The target was YtrA, an HTH-type transcriptional repressor from Bacillota.

Target sequence: MLFSISPRNPVPLYQQIVEQIRAKILAGELPPGSQLPSIRELAKELTTSMITTKRAYLELEKEGLLITRPGLGTFVAGVRPEMVASLKQARVKEHLQAAIQEARRVGMQDQELRALLEELLEWGGEPPG

Starting minibinder sequence: DDDEEEIEELREFFEIAERLDDLDEEEMQELFERQDRIERRLRDGRFRRRILRDRELRRTFGEFYPGLDEDEFEEYLRRLQ

Co-folded model of the target and the binder:
């Protein structure tokens, strides 16, 4: 399974795993019924702990995106279209709330934040660094 | 001593983690809460250096990182800064 995690990212490692697997499932890259690596195999591939990978898998199971069949492994669960839309909206909302909180912490006015958002949307998320 | 308390907390974490396959839901939640604290502490260079000076702690950490042997784990911790 191809993705990367970074201990330098302030997001906890288990959450980075959750976010990337969720994104692959929602994008259709991991279709329903796909088998994921064992927690040991994934921990080895990502150079992280088995506790981190188990936590990530448990979180995805609580969200209804994975199912573990004892003795057989962990698989992508069936996800209904309305659940996909809801999960996408909730994730985007979460990031927007964090950005608003940070903008207020640094004293950015709401009008400035709206202008920045409009600029970013116009660029399609690819402004110069 | 602050170092002694941090190391004792780490040892308690490993005692729970050794039973990873046998934990009930409450124990699993406790393990994850302890992991969160330890991962935040690993960003502290003083904590990392204390772990690196203790061969037994390094070996125990390595048991939970199957992609790294003891020497690779030591290097990994140093790269975390």
């Amino acid at each position: 399974m191809l993705f990367s995690i970074s201990p330098r990212n302030p997001v906890p490692l288990y959450q980075q795993i959750v976010e990337q697997i969720r994104a692959k499932i929602l994008a259709g890259e991991l279709p329903p019924g796909s088998q994921l690596p064992s927690i040991r195999e994934l921990a080895k591939e990502l150079t992280t702990s088995m506790i981190t990978t188990k936590r990530a898998y448990l979180e995805l199971e609580k969200e209804g995106l994975l199912i573990t069949r004892p003795g057989l492994g962990t698989f992508v669960a069936g996800v209904r279209p309305e659940m996909v839309a809801s999960l996408k909206q909730a994730r985007v909302k979460e990031h927007l709330q964090a950005a608003i909180q940070e903008a207020r912490r640094v004293g950015m006015q709401d009008q400035e934040l709206r202008a920045l958002l409009e600029e970013l949307l116009e660029w399609g998320g690819e402004p110069p660094g | 001593d602050d170092d002694e308390e941090e190391i004792e907390e780490l040892r308690e974490f490993f005692e729970i983690a050794e039973r990873l396959d046998d934990l009930d839901e409450e124990e699993m939640q406790e393990l994850f809460e302890r992991q969160d604290r330890i991962e935040r502490r690993l960003r502290d260079g003083r904590f990392r250096r204390r772990i690196l000076r203790d061969r037994e702690l390094r070996r125990t950490f390595g048991e939970f990182y199957p992609g790294l042997d003891e020497d690779e784990f030591e290097e990994y911790l140093r790269r975390l800064q």

Every structure and binding outcome described here was predicted by computation, and none was measured.

The first variant, F32I in the binder's second helix, was predicted to be tolerated, and the starting design remained the baseline. The phenylalanine had rested against target I51, R55 and L58. Isoleucine kept only R55, which binder M28 now reached too, while binder L80 left target P7. A smaller hydrophobic side chain apparently sufficed here.

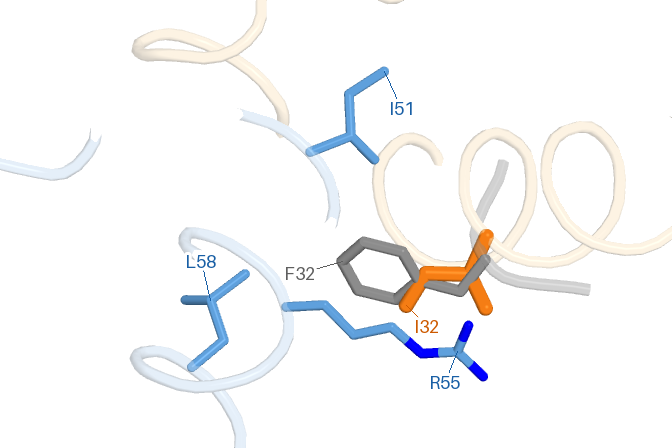
F32I, with the old side chain in gray, the new one in orange, and target I51, R55 and L58 in blue. Here and below, any dashes link polar atoms that lie close in one sampled model; the description keeps to bonds found in a majority of the models.

R43H, further along that helix, came out level in the prediction and was not adopted. Arginine had donated hydrogen bonds to the target backbone at P7 and N9, whereas histidine only grazed P7. Those bonds therefore seemed to add little.

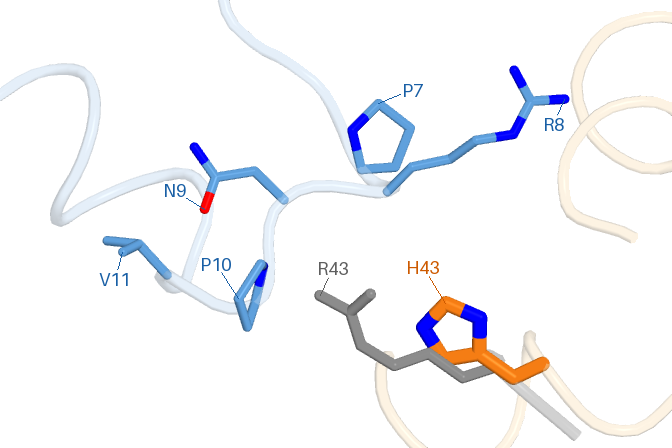
R43H beside the target stretch from P7 to V11.

Together, Y65T in the binder's fourth helix and L80R in its fifth were computed to be unfavorable. The tyrosine had lain against target T48 and S49, and the leucine against target P7, but neither replacement held a lasting contact. Binder P66 also lost target R40, although binder Q35 gained a hydrogen bond to target R55. Reduced packing was a plausible cause, with neither change tested alone.

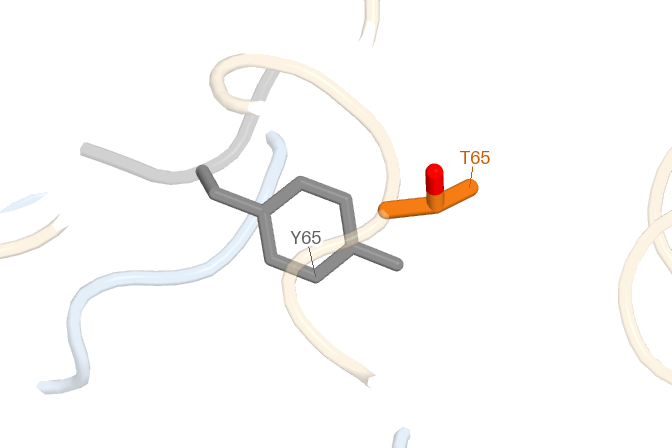
Y65T, with the old binder overlaid on the new pose and no target residue near enough to draw.

D36P was predicted to make no real difference, so the baseline stood. It removed a salt bridge from the second helix to target R55, and the proline found no steady partner. Binder Y76 replaced Y65 against target T48, and binder L80 lost target P7. Since proline also tends to strain helices, this tolerance suggested that little depended on the bridge.

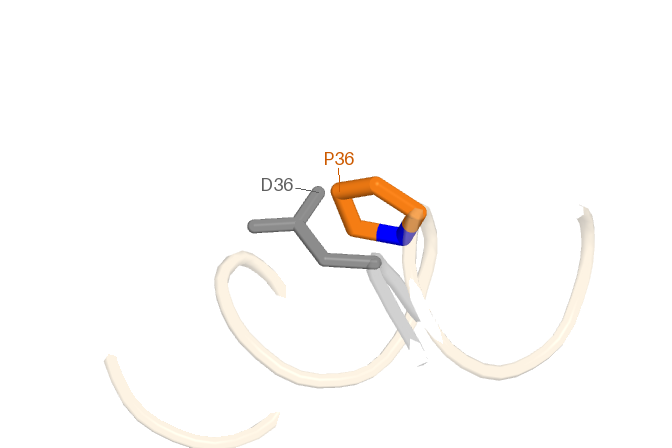
D36P, with the old binder superimposed on the new pose and no target residue within drawing range.

The variant combining F32Q with the loop change G67Y came out behind in the prediction. Binder F32 had covered target I51, R55 and L58, while G67 had only brushed target K44. The new complex could not be modelled reliably, so either a polar group on a hydrophobic patch or added bulk in the loop might have been responsible.

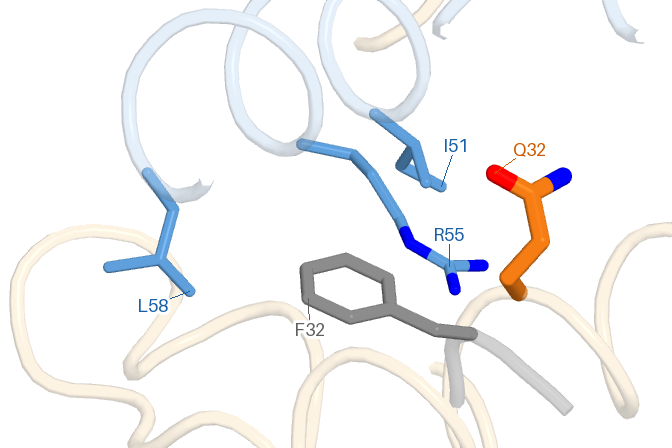
F32Q with target I51, R55 and L58.

Q35N, in the second helix, brought a predicted gain and became the baseline. Glutamine had touched target I51 and hydrogen-bonded to target T52. Asparagine, shorter by a methylene, stayed against I51, while binder E39 took over the bond to T52 and binder F32 reached target K54. The shorter amide may have let its neighbors settle more snugly against the target helix.

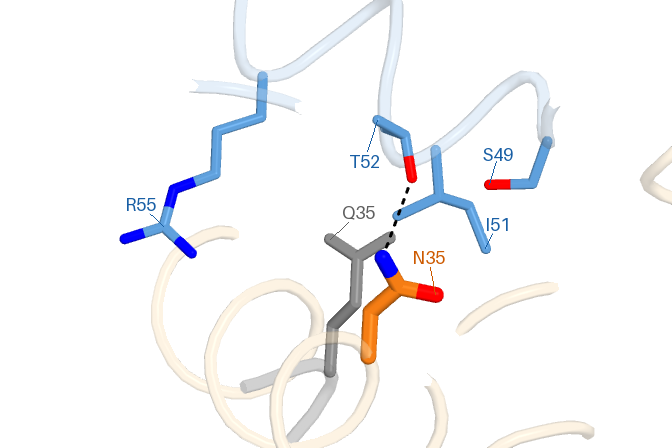
Q35N among target S49, I51, T52 and R55.

On that background, L31R with E39L was predicted to be severely damaging. Both sat in the second helix, where L31 had contacted target I51 and E39 had bonded to target T52. No dependable pose emerged. Placing a charge against isoleucine and removing a hydrogen-bond acceptor could each have been costly.

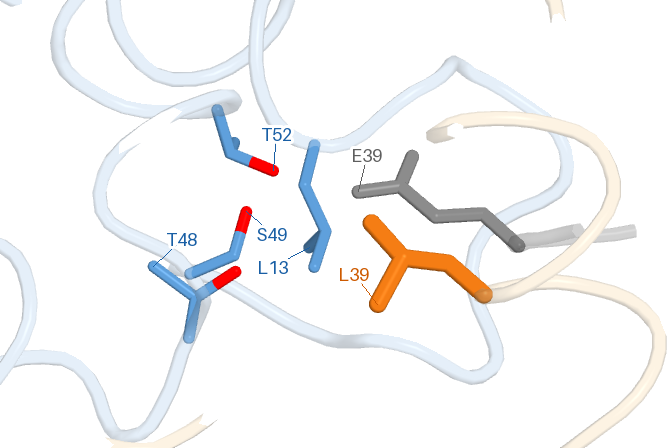
E39L near target L13, T48, S49 and T52.

E39I alone produced a large predicted loss. The glutamate's hydrogen bond to target T52 disappeared, isoleucine made no stable contact in return, and binder F32 slipped off target K54. This pointed to a need for a polar partner for the threonine, a role no hydrocarbon side chain could fill.

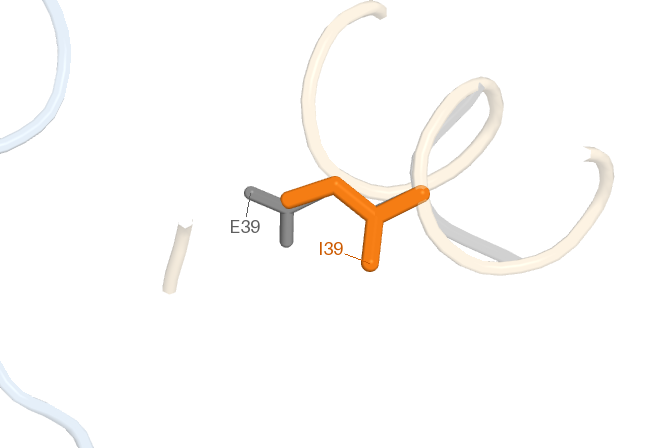
E39I, with the old binder laid over the new pose and no target residue close enough to show.

At the binder's C-terminus, Q81D was computed to be neutral and was left behind. Both residues merely skimmed target R8, so the added negative charge found no salt bridge with that arginine.

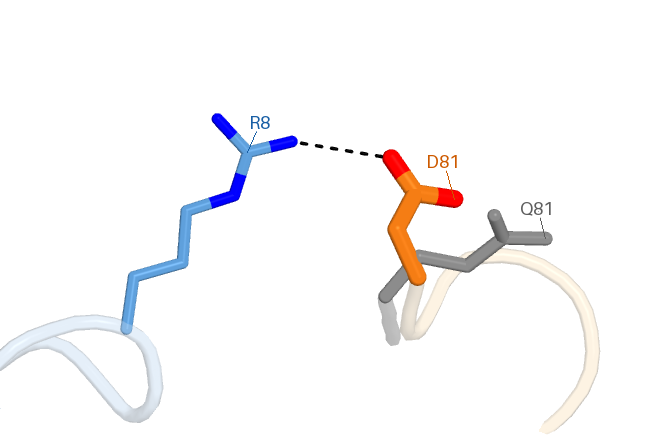
Q81D next to target R8.

With G67E, the binder was predicted to bind much more weakly. Glycine had scarcely met target K44, whereas glutamate lay against target R40 and formed a salt bridge with it. However, binder F32, L68 and L80 lost their respective contacts with target K54, T47 and P7. The loop probably relied on glycine's small size or backbone freedom, and an attractive charge pair did not compensate.

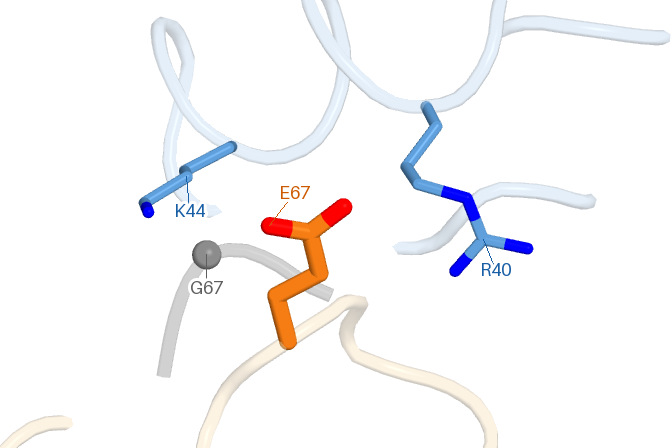
G67E with target R40 and K44, the old binder overlaid on the new pose.

Pairing F32D with R79Y came out far behind in the prediction. In the baseline, binder F32 had spanned target I51, K54, R55 and L58, and R79, in the fifth helix, had made a backbone hydrogen bond to target R8. The variant's placement was too uncertain to interpret. Burying a carboxylate where the ring had been was a likely penalty, though R79Y could have contributed.

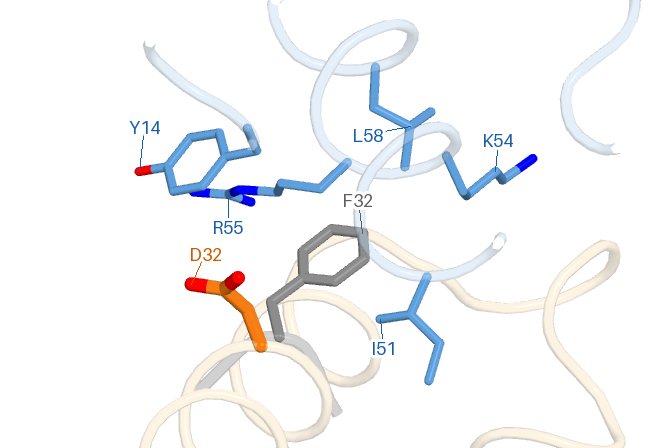
F32D surrounded by target Y14, I51, K54, R55 and L58.

F32Y was computed to be unfavorable. Tyrosine retained target I51 and R55 but gave up K54 and L58. Because isoleucine had been tolerated on the earlier baseline with even less contact, lost packing alone was a poor explanation. More probably, the hydroxyl was ill suited to a surface of aliphatic side chains and the hydrocarbon stems of lysine and arginine.

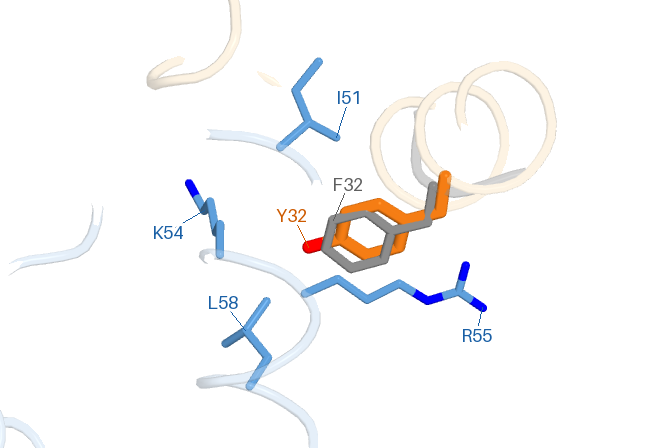
F32Y facing target I51, K54, R55 and L58.

A variant carrying E39L and G67D suffered a large predicted loss. Leucine could not keep the hydrogen bond to target T52 and only grazed it and T48, while aspartate hovered at the edge of target R40 and K44. The binder shifted: its F13 left target I51, and its M28 and F32 left target K54. New contacts from binder L20 to target I51 and binder N35 to target S49 did not rescue it. Both positions had been sensitive individually, so either change could have mattered.

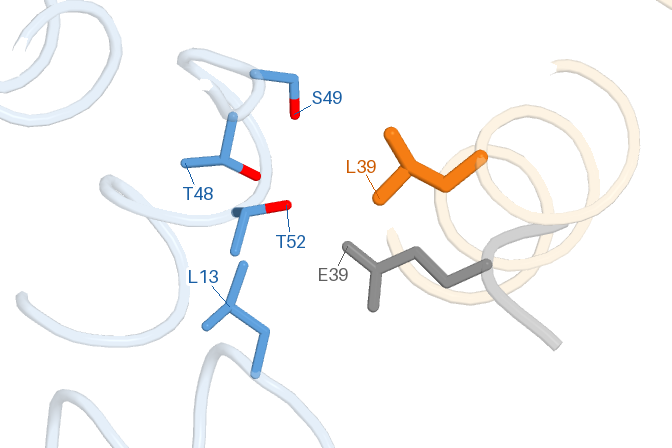
E39L alongside target L13, T48, S49 and T52.

E63N and F64L, neighbors in the fourth helix, were together predicted to be advantageous, and both entered the baseline. Position 63 remained on the fringe of target M50. Leucine, like phenylalanine, touched target I51 and shared a main-chain hydrogen bond with M50, a bond that required no particular side chain. Binder F32 lost target K54. These contacts did not explain the gain, and neither change could be credited alone.

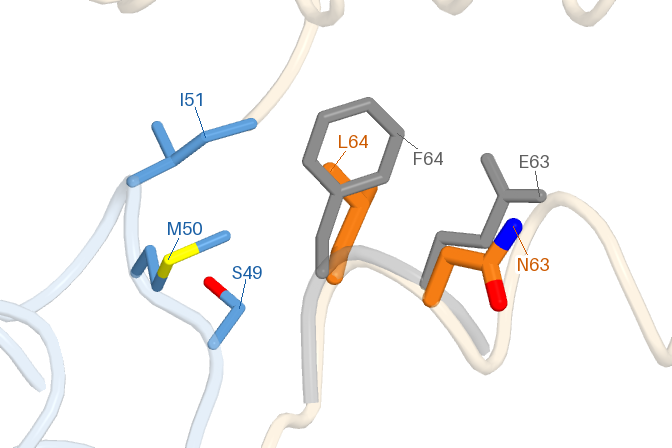
F64L and E63N with target S49, M50 and I51.

P66D, in the loop after that helix, came out behind in the prediction. Proline had nestled against target R40, A43, K44 and M50, while aspartate held only R40, forming a salt bridge. Binder L68 lost target T47, although binder N35 gained hydrogen bonds to target S49 and T52, and binder E39 reached target L13. The cost of stripping water from a carboxylate in this partly nonpolar spot may have outweighed the bridge.

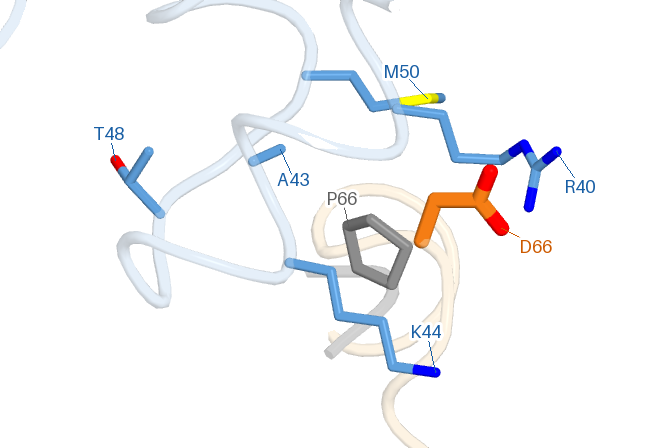
P66D among target R40, A43, K44, T48 and M50.

At the same position, P66G gave a predicted gain and was carried forward. Glycine only brushed the proline's former partners, and binder L68 and L80 lost target T47 and P7, respectively. Meanwhile, binder N35 bonded to target S49 and T52, and binder L64 settled against S49. The aspartate variant had gained those hydrogen bonds too, so they could not be the whole explanation. Perhaps glycine let the loop relax without bringing a charge into the site.

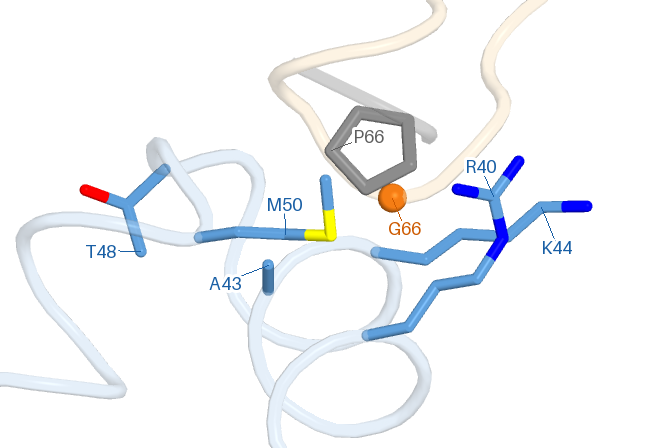
P66G beside target R40, A43, K44, T48 and M50.

That variant was the best overall. It carried Q35N, E63N, F64L and P66G, and was predicted to bind far more tightly than the starting design, with a confidently modelled interface.

Final sequence: DDDEEEIEELREFFEIAERLDDLDEEEMQELFERNDRIERRLRDGRFRRRILRDRELRRTFGNLYGGLDEDEFEEYLRRLQ

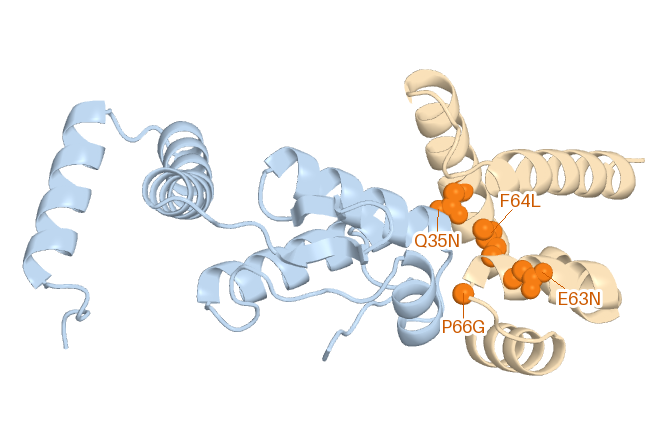
The whole final complex, with the target in pale blue, the binder in pale orange and the changed side chains as orange spheres.

Taken together, the predictions favored hydrophobic cover for target I51 and its helix, supplied by binder F13, L31, F32 and L64. Binder position 32 accepted phenylalanine or isoleucine, while every variant with a polar group there fell behind. Beside this patch, the predictions favored a short amide at binder position 35, bonding to target S49 and T52, and glutamate at 39, also bonding to T52. They preferred glycine at binder loop positions 66 and 67, following the N63 and L64 pair and its main-chain bond to target M50. Binder Y65, against target T47 to S49, seemed worth keeping, although it was only changed in a pair, whereas binder positions 36, 43 and 81 each tolerated the substitution tried. The things to avoid, by these predictions, were polarity at binder position 32, aliphatic side chains at 39, and acidic residues at 66 or 67, even when they offered a salt bridge to target R40.